Side-chain edits in a minibinder against an actinomycete polyketide cyclase

The starting design is a 91-residue minibinder that pairs its first strand with a strand of the target, a polyketide cyclase from Actinomycetes, and rests its three helices against neighbouring helices and loops. All structures and outcomes here are computed rather than measured, and may be mistaken.

Target sequence: MRPGLLARTARLLDGSLTLRAHGGVDAATAWRRYDELALWPRWAPHLRRVDSDAATLTAGGRGRVRGPFGVTARFAVVAVDHDRRRWTWRVRSGPLAVVLEHGVDRGPDGAGSRTWLTMRGPYPALLGYAPLAWWALHRLVSRPRLPGTAA

Starting binder: QDDDDDIEIFIDDDGDFTFVISADFLERLLNNHDDLEKLLRIFAVGNFFFADAFLKNDDDDDEDLEAFNRMWQAIVQILLALYRAARRRRR

Every edit is to the binder. Each variant is compared with the baseline, the best design so far, and its edits are kept only if it becomes the new baseline.

1. The edit p.Gly46Phe replaces a helix 2 glycine with no steady target contact. Predicted engagement of the target wanes. Phe46 packs on target Gly128 and Tyr129, but binder Arg28 loses its hydrogen bond to the target's Asp14 backbone. The ring may be too bulky to fit without disturbing other contacts.

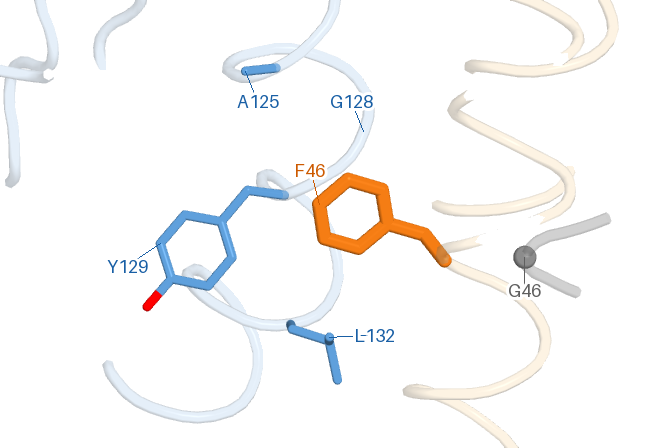
Close-up of p.Gly46Phe with target Gly128 and Tyr129, showing the old side chain in gray, the new in orange and target residues in blue. Throughout, dashed lines are the polar contacts of just the one model drawn; the text follows the consensus of the predictions, so the two can differ.

2. The variant p.Asp2Pro, p.Phe25Val alters a non-contacting loop residue and a helix 1 ring lying on target Tyr123. Predicted affinity is essentially unchanged. Pro2 makes no steady contact, while Val25 still meets Tyr123, suggesting that a smaller hydrophobic group suffices.

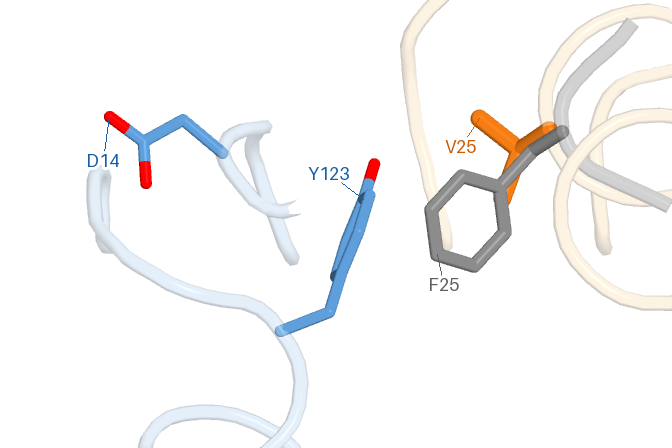
The p.Phe25Val site with target Asp14 and Tyr123.

3. In p.Leu29Phe, p.Asp60Glu, the helix 1 leucine packs on target Tyr123 and the loop aspartate pairs with target Arg143. The binding outlook is likely neutral. Phe29 keeps Tyr123, and Glu60 turns to target Trp135. Binder Asp59 gains a salt bridge to target Arg139, perhaps compensating for the lost pair.

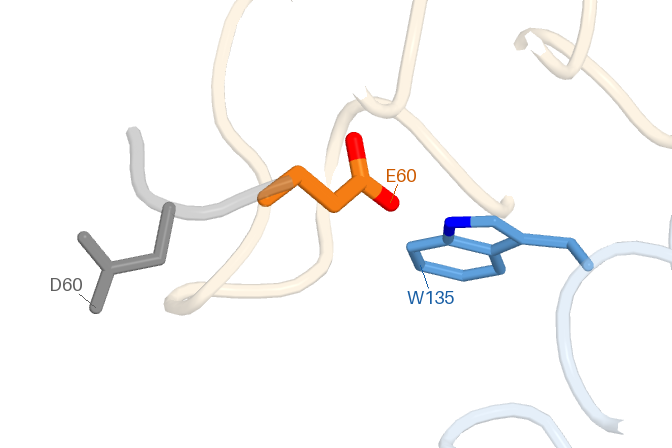
The p.Asp60Glu site with target Trp135, the old binder laid onto the new pose.

4. The edits p.Asp6Arg and p.Ile7Lys fall at the start of strand 1, where the old residues hydrogen-bond to target Ser16 and the isoleucine also bonds to Thr18 and packs on Leu17 and Leu127. The modelled hold is looser than the baseline's. The pose shifts, neither new residue keeps steady contact, and binder Glu8 loses target Arg20. Positive charge probably suits this partly hydrophobic, arginine-flanked edge poorly, though neither edit is tested alone.

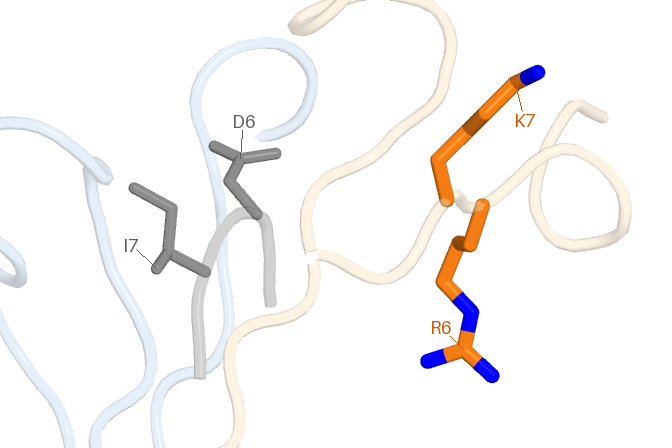
The p.Asp6Arg and p.Ile7Lys sites, the old binder laid onto the new pose, with no target residue near enough to draw.

5. Here p.Asp2Pro alone replaces the loop aspartate, which lacks a steady partner. The variant is likely on par with the baseline. Pro2 only grazes target Thr18 and Thr118, apparently too lightly to matter.

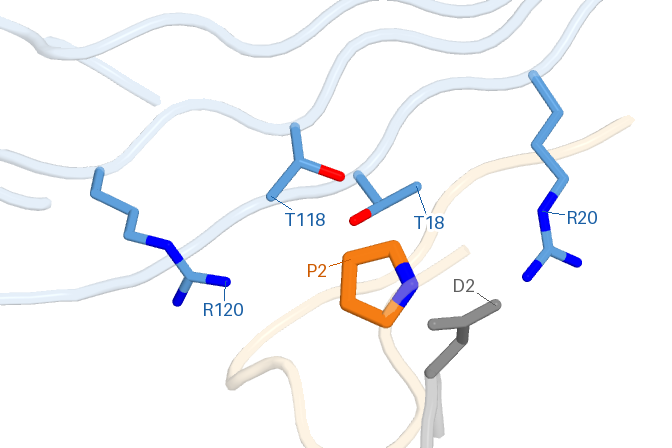
The p.Asp2Pro site with target Thr18 and Thr118.

6. In helix 2, p.Leu39Ser and p.Ala53Glu replace a leucine on target Tyr123 and Pro124 and an alanine on target Phe69. Computed engagement stays about level. Ser39 retains only Pro124, while Glu53 packs on target Pro68 and forms a salt bridge with Arg48. Loss and gain may cancel.

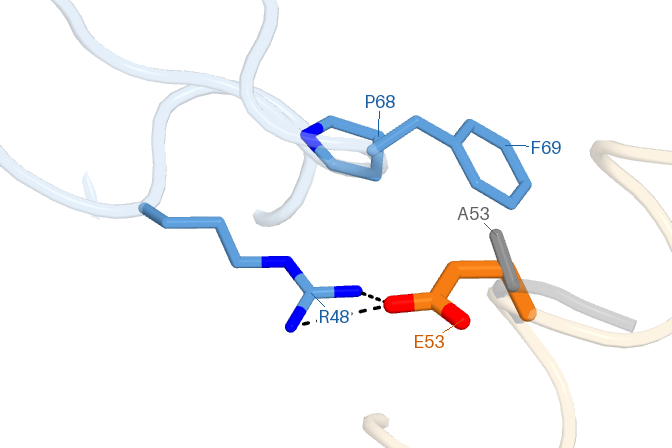
The p.Ala53Glu site with target Arg48, Pro68 and Phe69.

7. The variant p.Leu39Val, p.Phe54Leu shrinks the same leucine and a helix 2 ring that touches target Leu132 and Trp135. Expected affinity remains much the same. Val39 keeps its partners and adds target Leu127, while Leu54 holds only Trp135. Both sites seem to accept smaller hydrophobic groups.

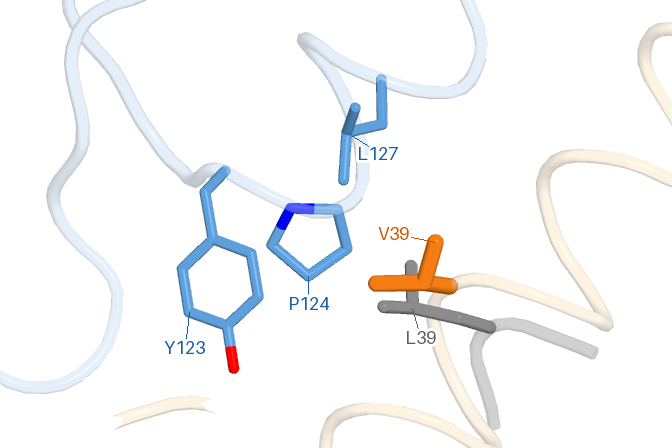
The p.Leu39Val site with target Tyr123, Pro124 and Leu127.

8. With p.Phe43Met and p.Leu65Asp, the edits reach a helix 2 ring on target Leu127 and Gly128 and a helix 3 leucine brushing target Trp135. The binding outlook is likely negative. Met43 keeps only Gly128, Asp65 has no steady contact, and binder Asp60 loses target Arg143. Reduced hydrophobic cover at either site could be responsible.

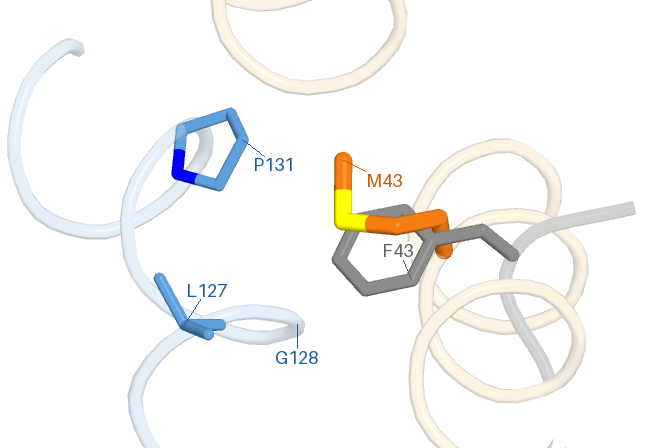
The p.Phe43Met site with target Leu127, Gly128 and Pro131.

9. The helix 2 edits p.Ala51Asp and p.Phe54Val replace a non-contacting alanine and the ring on target Leu132 and Trp135. The modelled hold is neither firmer nor looser. Asp51 stays clear of the target, and Val54 retains Trp135, again suggesting that this position's contact with Leu132 is dispensable.

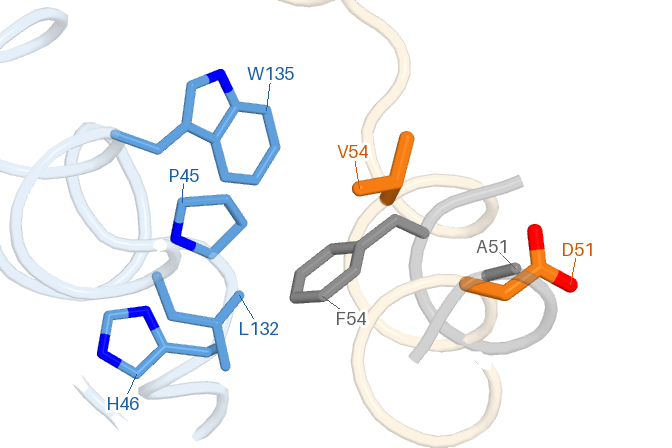
The p.Ala51Asp and p.Phe54Val sites with target Leu132 and Trp135.

10. The variant p.Asp2Pro, p.Asp5Ser removes two loop acids, the first without steady contact and the second hydrogen-bonded to target Thr18. It is likely a better binder and becomes the baseline. Ser5 preserves the bond, and Pro2 packs on target Trp116 and Thr118. Since proline alone was neutral, the small uncharged serine may help directly or let the proline settle.

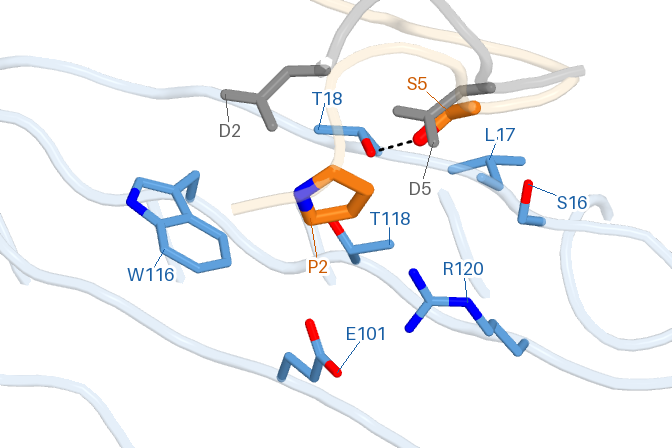
The p.Asp2Pro and p.Asp5Ser sites with target Thr18, Trp116 and Thr118.

11. In strand 1, p.Glu8Ala and p.Ile9Leu replace the salt-bridge partner of target Arg20 and an isoleucine on target Leu17 and Leu19. Predicted engagement weakens. Ala8 merely skims target Thr18, and Leu9 keeps its backbone bonds but loses Leu17. Backbone pairing thus appears to need side-chain support, though the two losses cannot be separated.

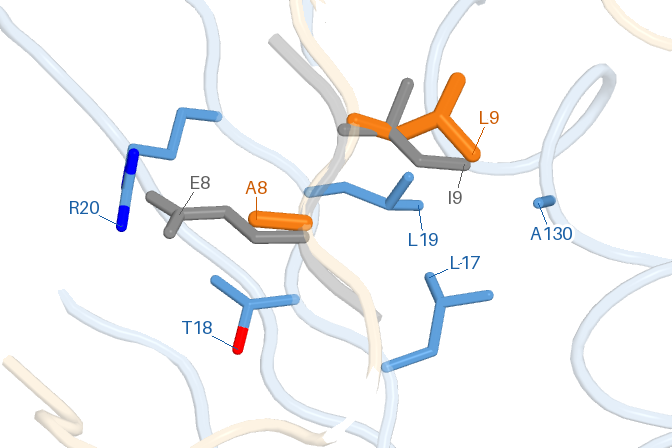
The p.Glu8Ala and p.Ile9Leu sites with target Leu17, Leu19 and Arg20.

12. The edits p.Gln1Asn and p.Ala67Leu alter the first residue, resting on target Trp116, and a helix 3 alanine on target Trp134. Predicted affinity improves, and both join the baseline. Asn1 makes a backbone hydrogen bond with target Glu101, Leu67 spans target Trp134 and His138, and binder Asp3 pairs with target Arg20. Fuller packing by leucine is plausible, but either edit may contribute.

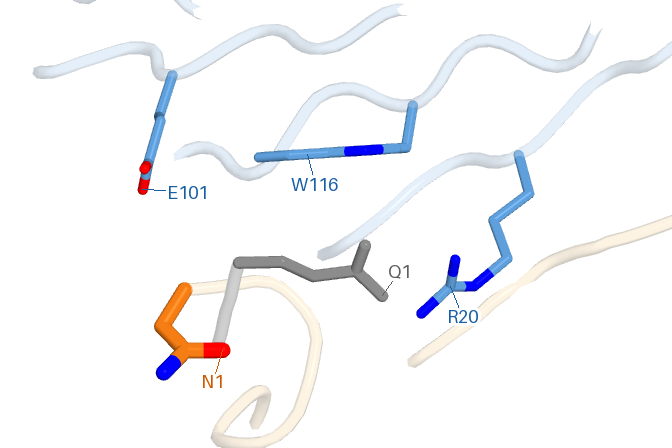
The p.Gln1Asn site with target Arg20, Glu101 and Trp116.

13. In p.Phe10Tyr, p.Arg28Met, the strand 1 ring lightly meets target Arg20 and the helix 1 arginine bonds to the target's Asp14 backbone. The binding outlook is likely neutral. Tyr10 packs on Arg20 and Met28 on target Tyr123, so new packing may offset the lost bond.

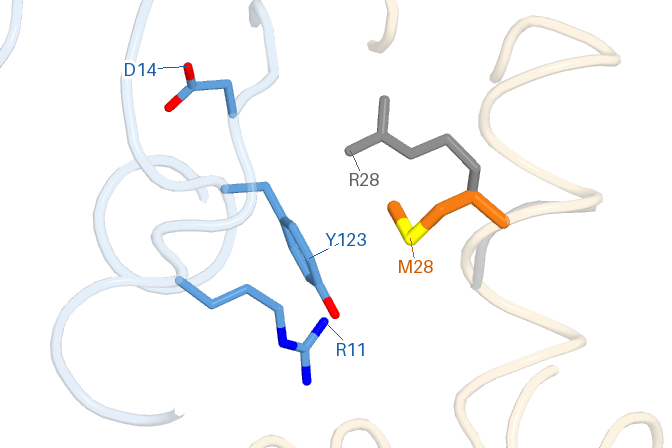
The p.Arg28Met site with target Asp14 and Tyr123.

14. The variant p.Ile42Thr, p.Asn57Ile changes a non-contacting helix 2 residue and a loop asparagine bonded to the target's Pro45 backbone. Its computed hold is about as firm as the baseline's. Thr42 makes no steady contact, and Ile57 packs on Pro45. Polar links to target Arg20, Tyr123 and Arg143 lapse elsewhere, so the contacts do not readily explain the tie.

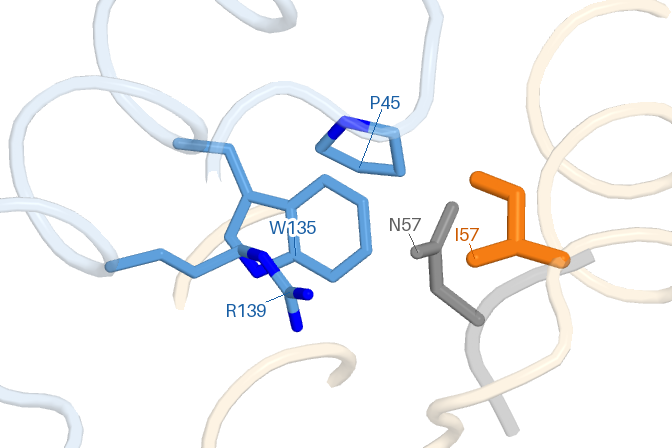
The p.Asn57Ile site with target Pro45, Trp135 and Arg139.

15. The edit p.Phe68Pro removes a helix 3 ring packed on target Pro131, Leu132 and Trp135. The variant is likely a better binder and becomes the baseline. Pro68 keeps Pro131 and Trp135, binder Met71 gains target Ala130, and binder Asp64 loses its bond to target His138. Proline usually strains a helix, but its compact ring may let this one sit closer; contacts alone leave the cause uncertain.

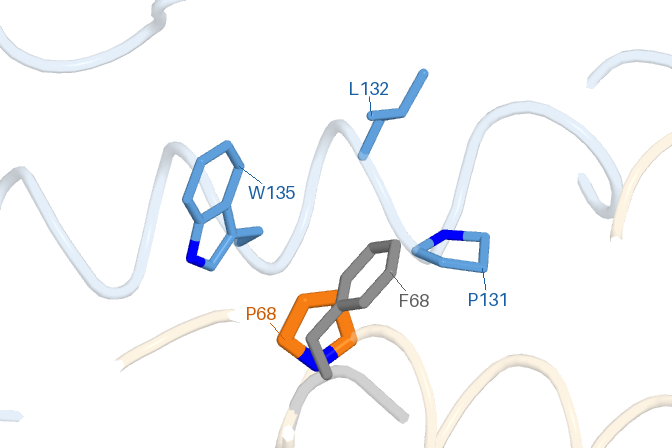
The p.Phe68Pro site with target Pro131, Leu132 and Trp135.

16. With p.Leu39Ile, an isomer replaces the helix 2 leucine on target Tyr123 and Pro124. Modelled engagement persists largely unchanged. Ile39 keeps both partners, consistent with a tolerant site. Binder Ile75 gains target Leu127, while binder Asp61 loses its bridges to target Arg139 and Arg143.

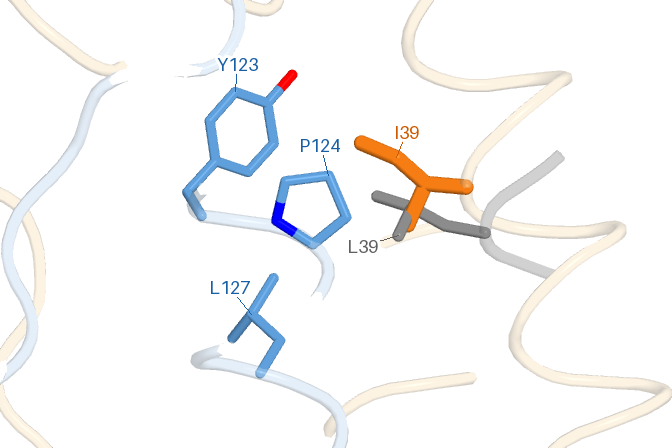
The p.Leu39Ile site with target Tyr123, Pro124 and Leu127.

17. The edits p.Ala53Val and p.Asp60Glu enlarge a helix 2 alanine now just touching target Phe69 and the loop aspartate paired with target Arg143. Predicted affinity is about the same. Val53 packs on target Pro45, His46 and Leu132. Glu60 loses contact, but binder Asp59 takes over Arg143, suggesting that neighbouring acids can substitute for one another.

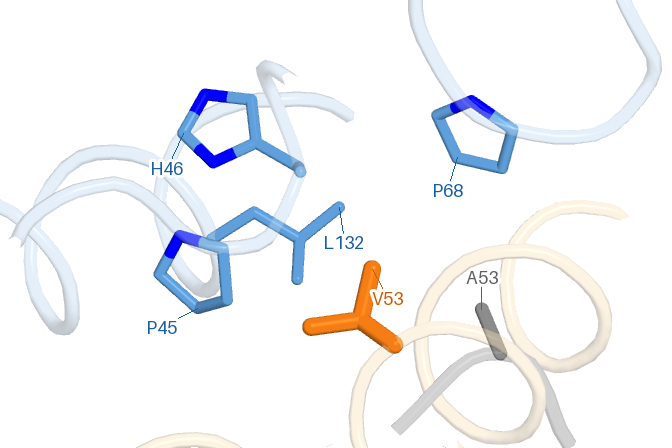
The p.Ala53Val site with target Pro45, His46 and Leu132, the old binder laid onto the new pose.

18. The variant p.Ile42Thr, p.Ala53Val alters the non-contacting helix 2 isoleucine and the alanine beside target Phe69. It is likely on par with the baseline. Thr42 stays off the target, while Val53 now meets target Pro68 and Phe69. Its changing partners suggest that it has no snug pocket.

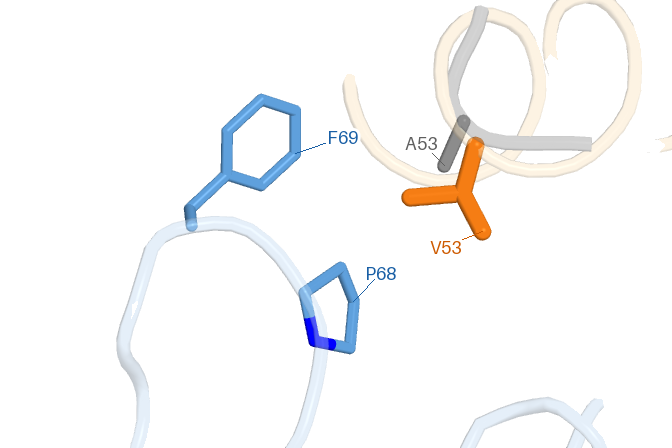
The p.Ala53Val site with target Pro68 and Phe69.

The best design overall is variant 15, carrying p.Gln1Asn, p.Asp2Pro, p.Asp5Ser, p.Ala67Leu and p.Phe68Pro. It is predicted to bind far better than the starting design, with a confidently modelled interface.

Final binder: NPDDSDIEIFIDDDGDFTFVISADFLERLLNNHDDLEKLLRIFAVGNFFFADAFLKNDDDDDEDLELPNRMWQAIVQILLALYRAARRRRR

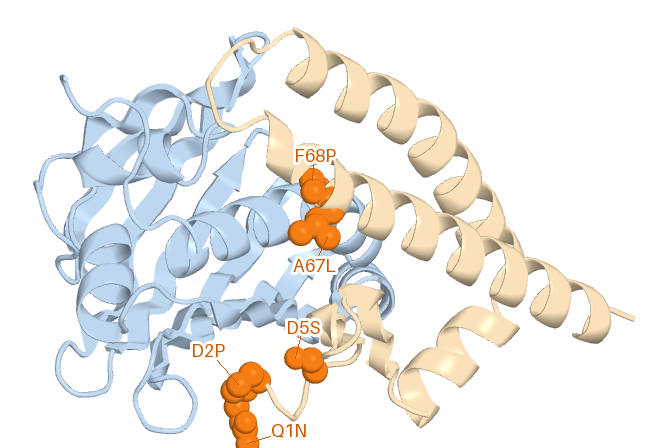
The final complex, with the target pale blue, the binder pale orange and side chains that differ from the start as orange spheres.

The predictions favor a binder whose residues 6 to 9 pair with the target strand from Ser16 to Arg20, with isoleucines at 7 and 9 covering its leucines and an acid at 8 facing Arg20. Proline at 2 together with serine at 5 suits the preceding loop. Along the target helix from Pro124 to Trp135, they favor hydrophobic side chains of suitable size: binder Phe43, Leu67, a compact Pro68 and Met71. Acids around binder position 60 complement target Arg139 and Arg143, while binder positions 25, 29, 39, 53 and 54 tolerate variation. The predictions argue against a bulky ring at binder position 46 and against three paired changes: basic residues at 6 and 7, alanine at 8 with leucine at 9, and methionine at 43 with aspartate at 65.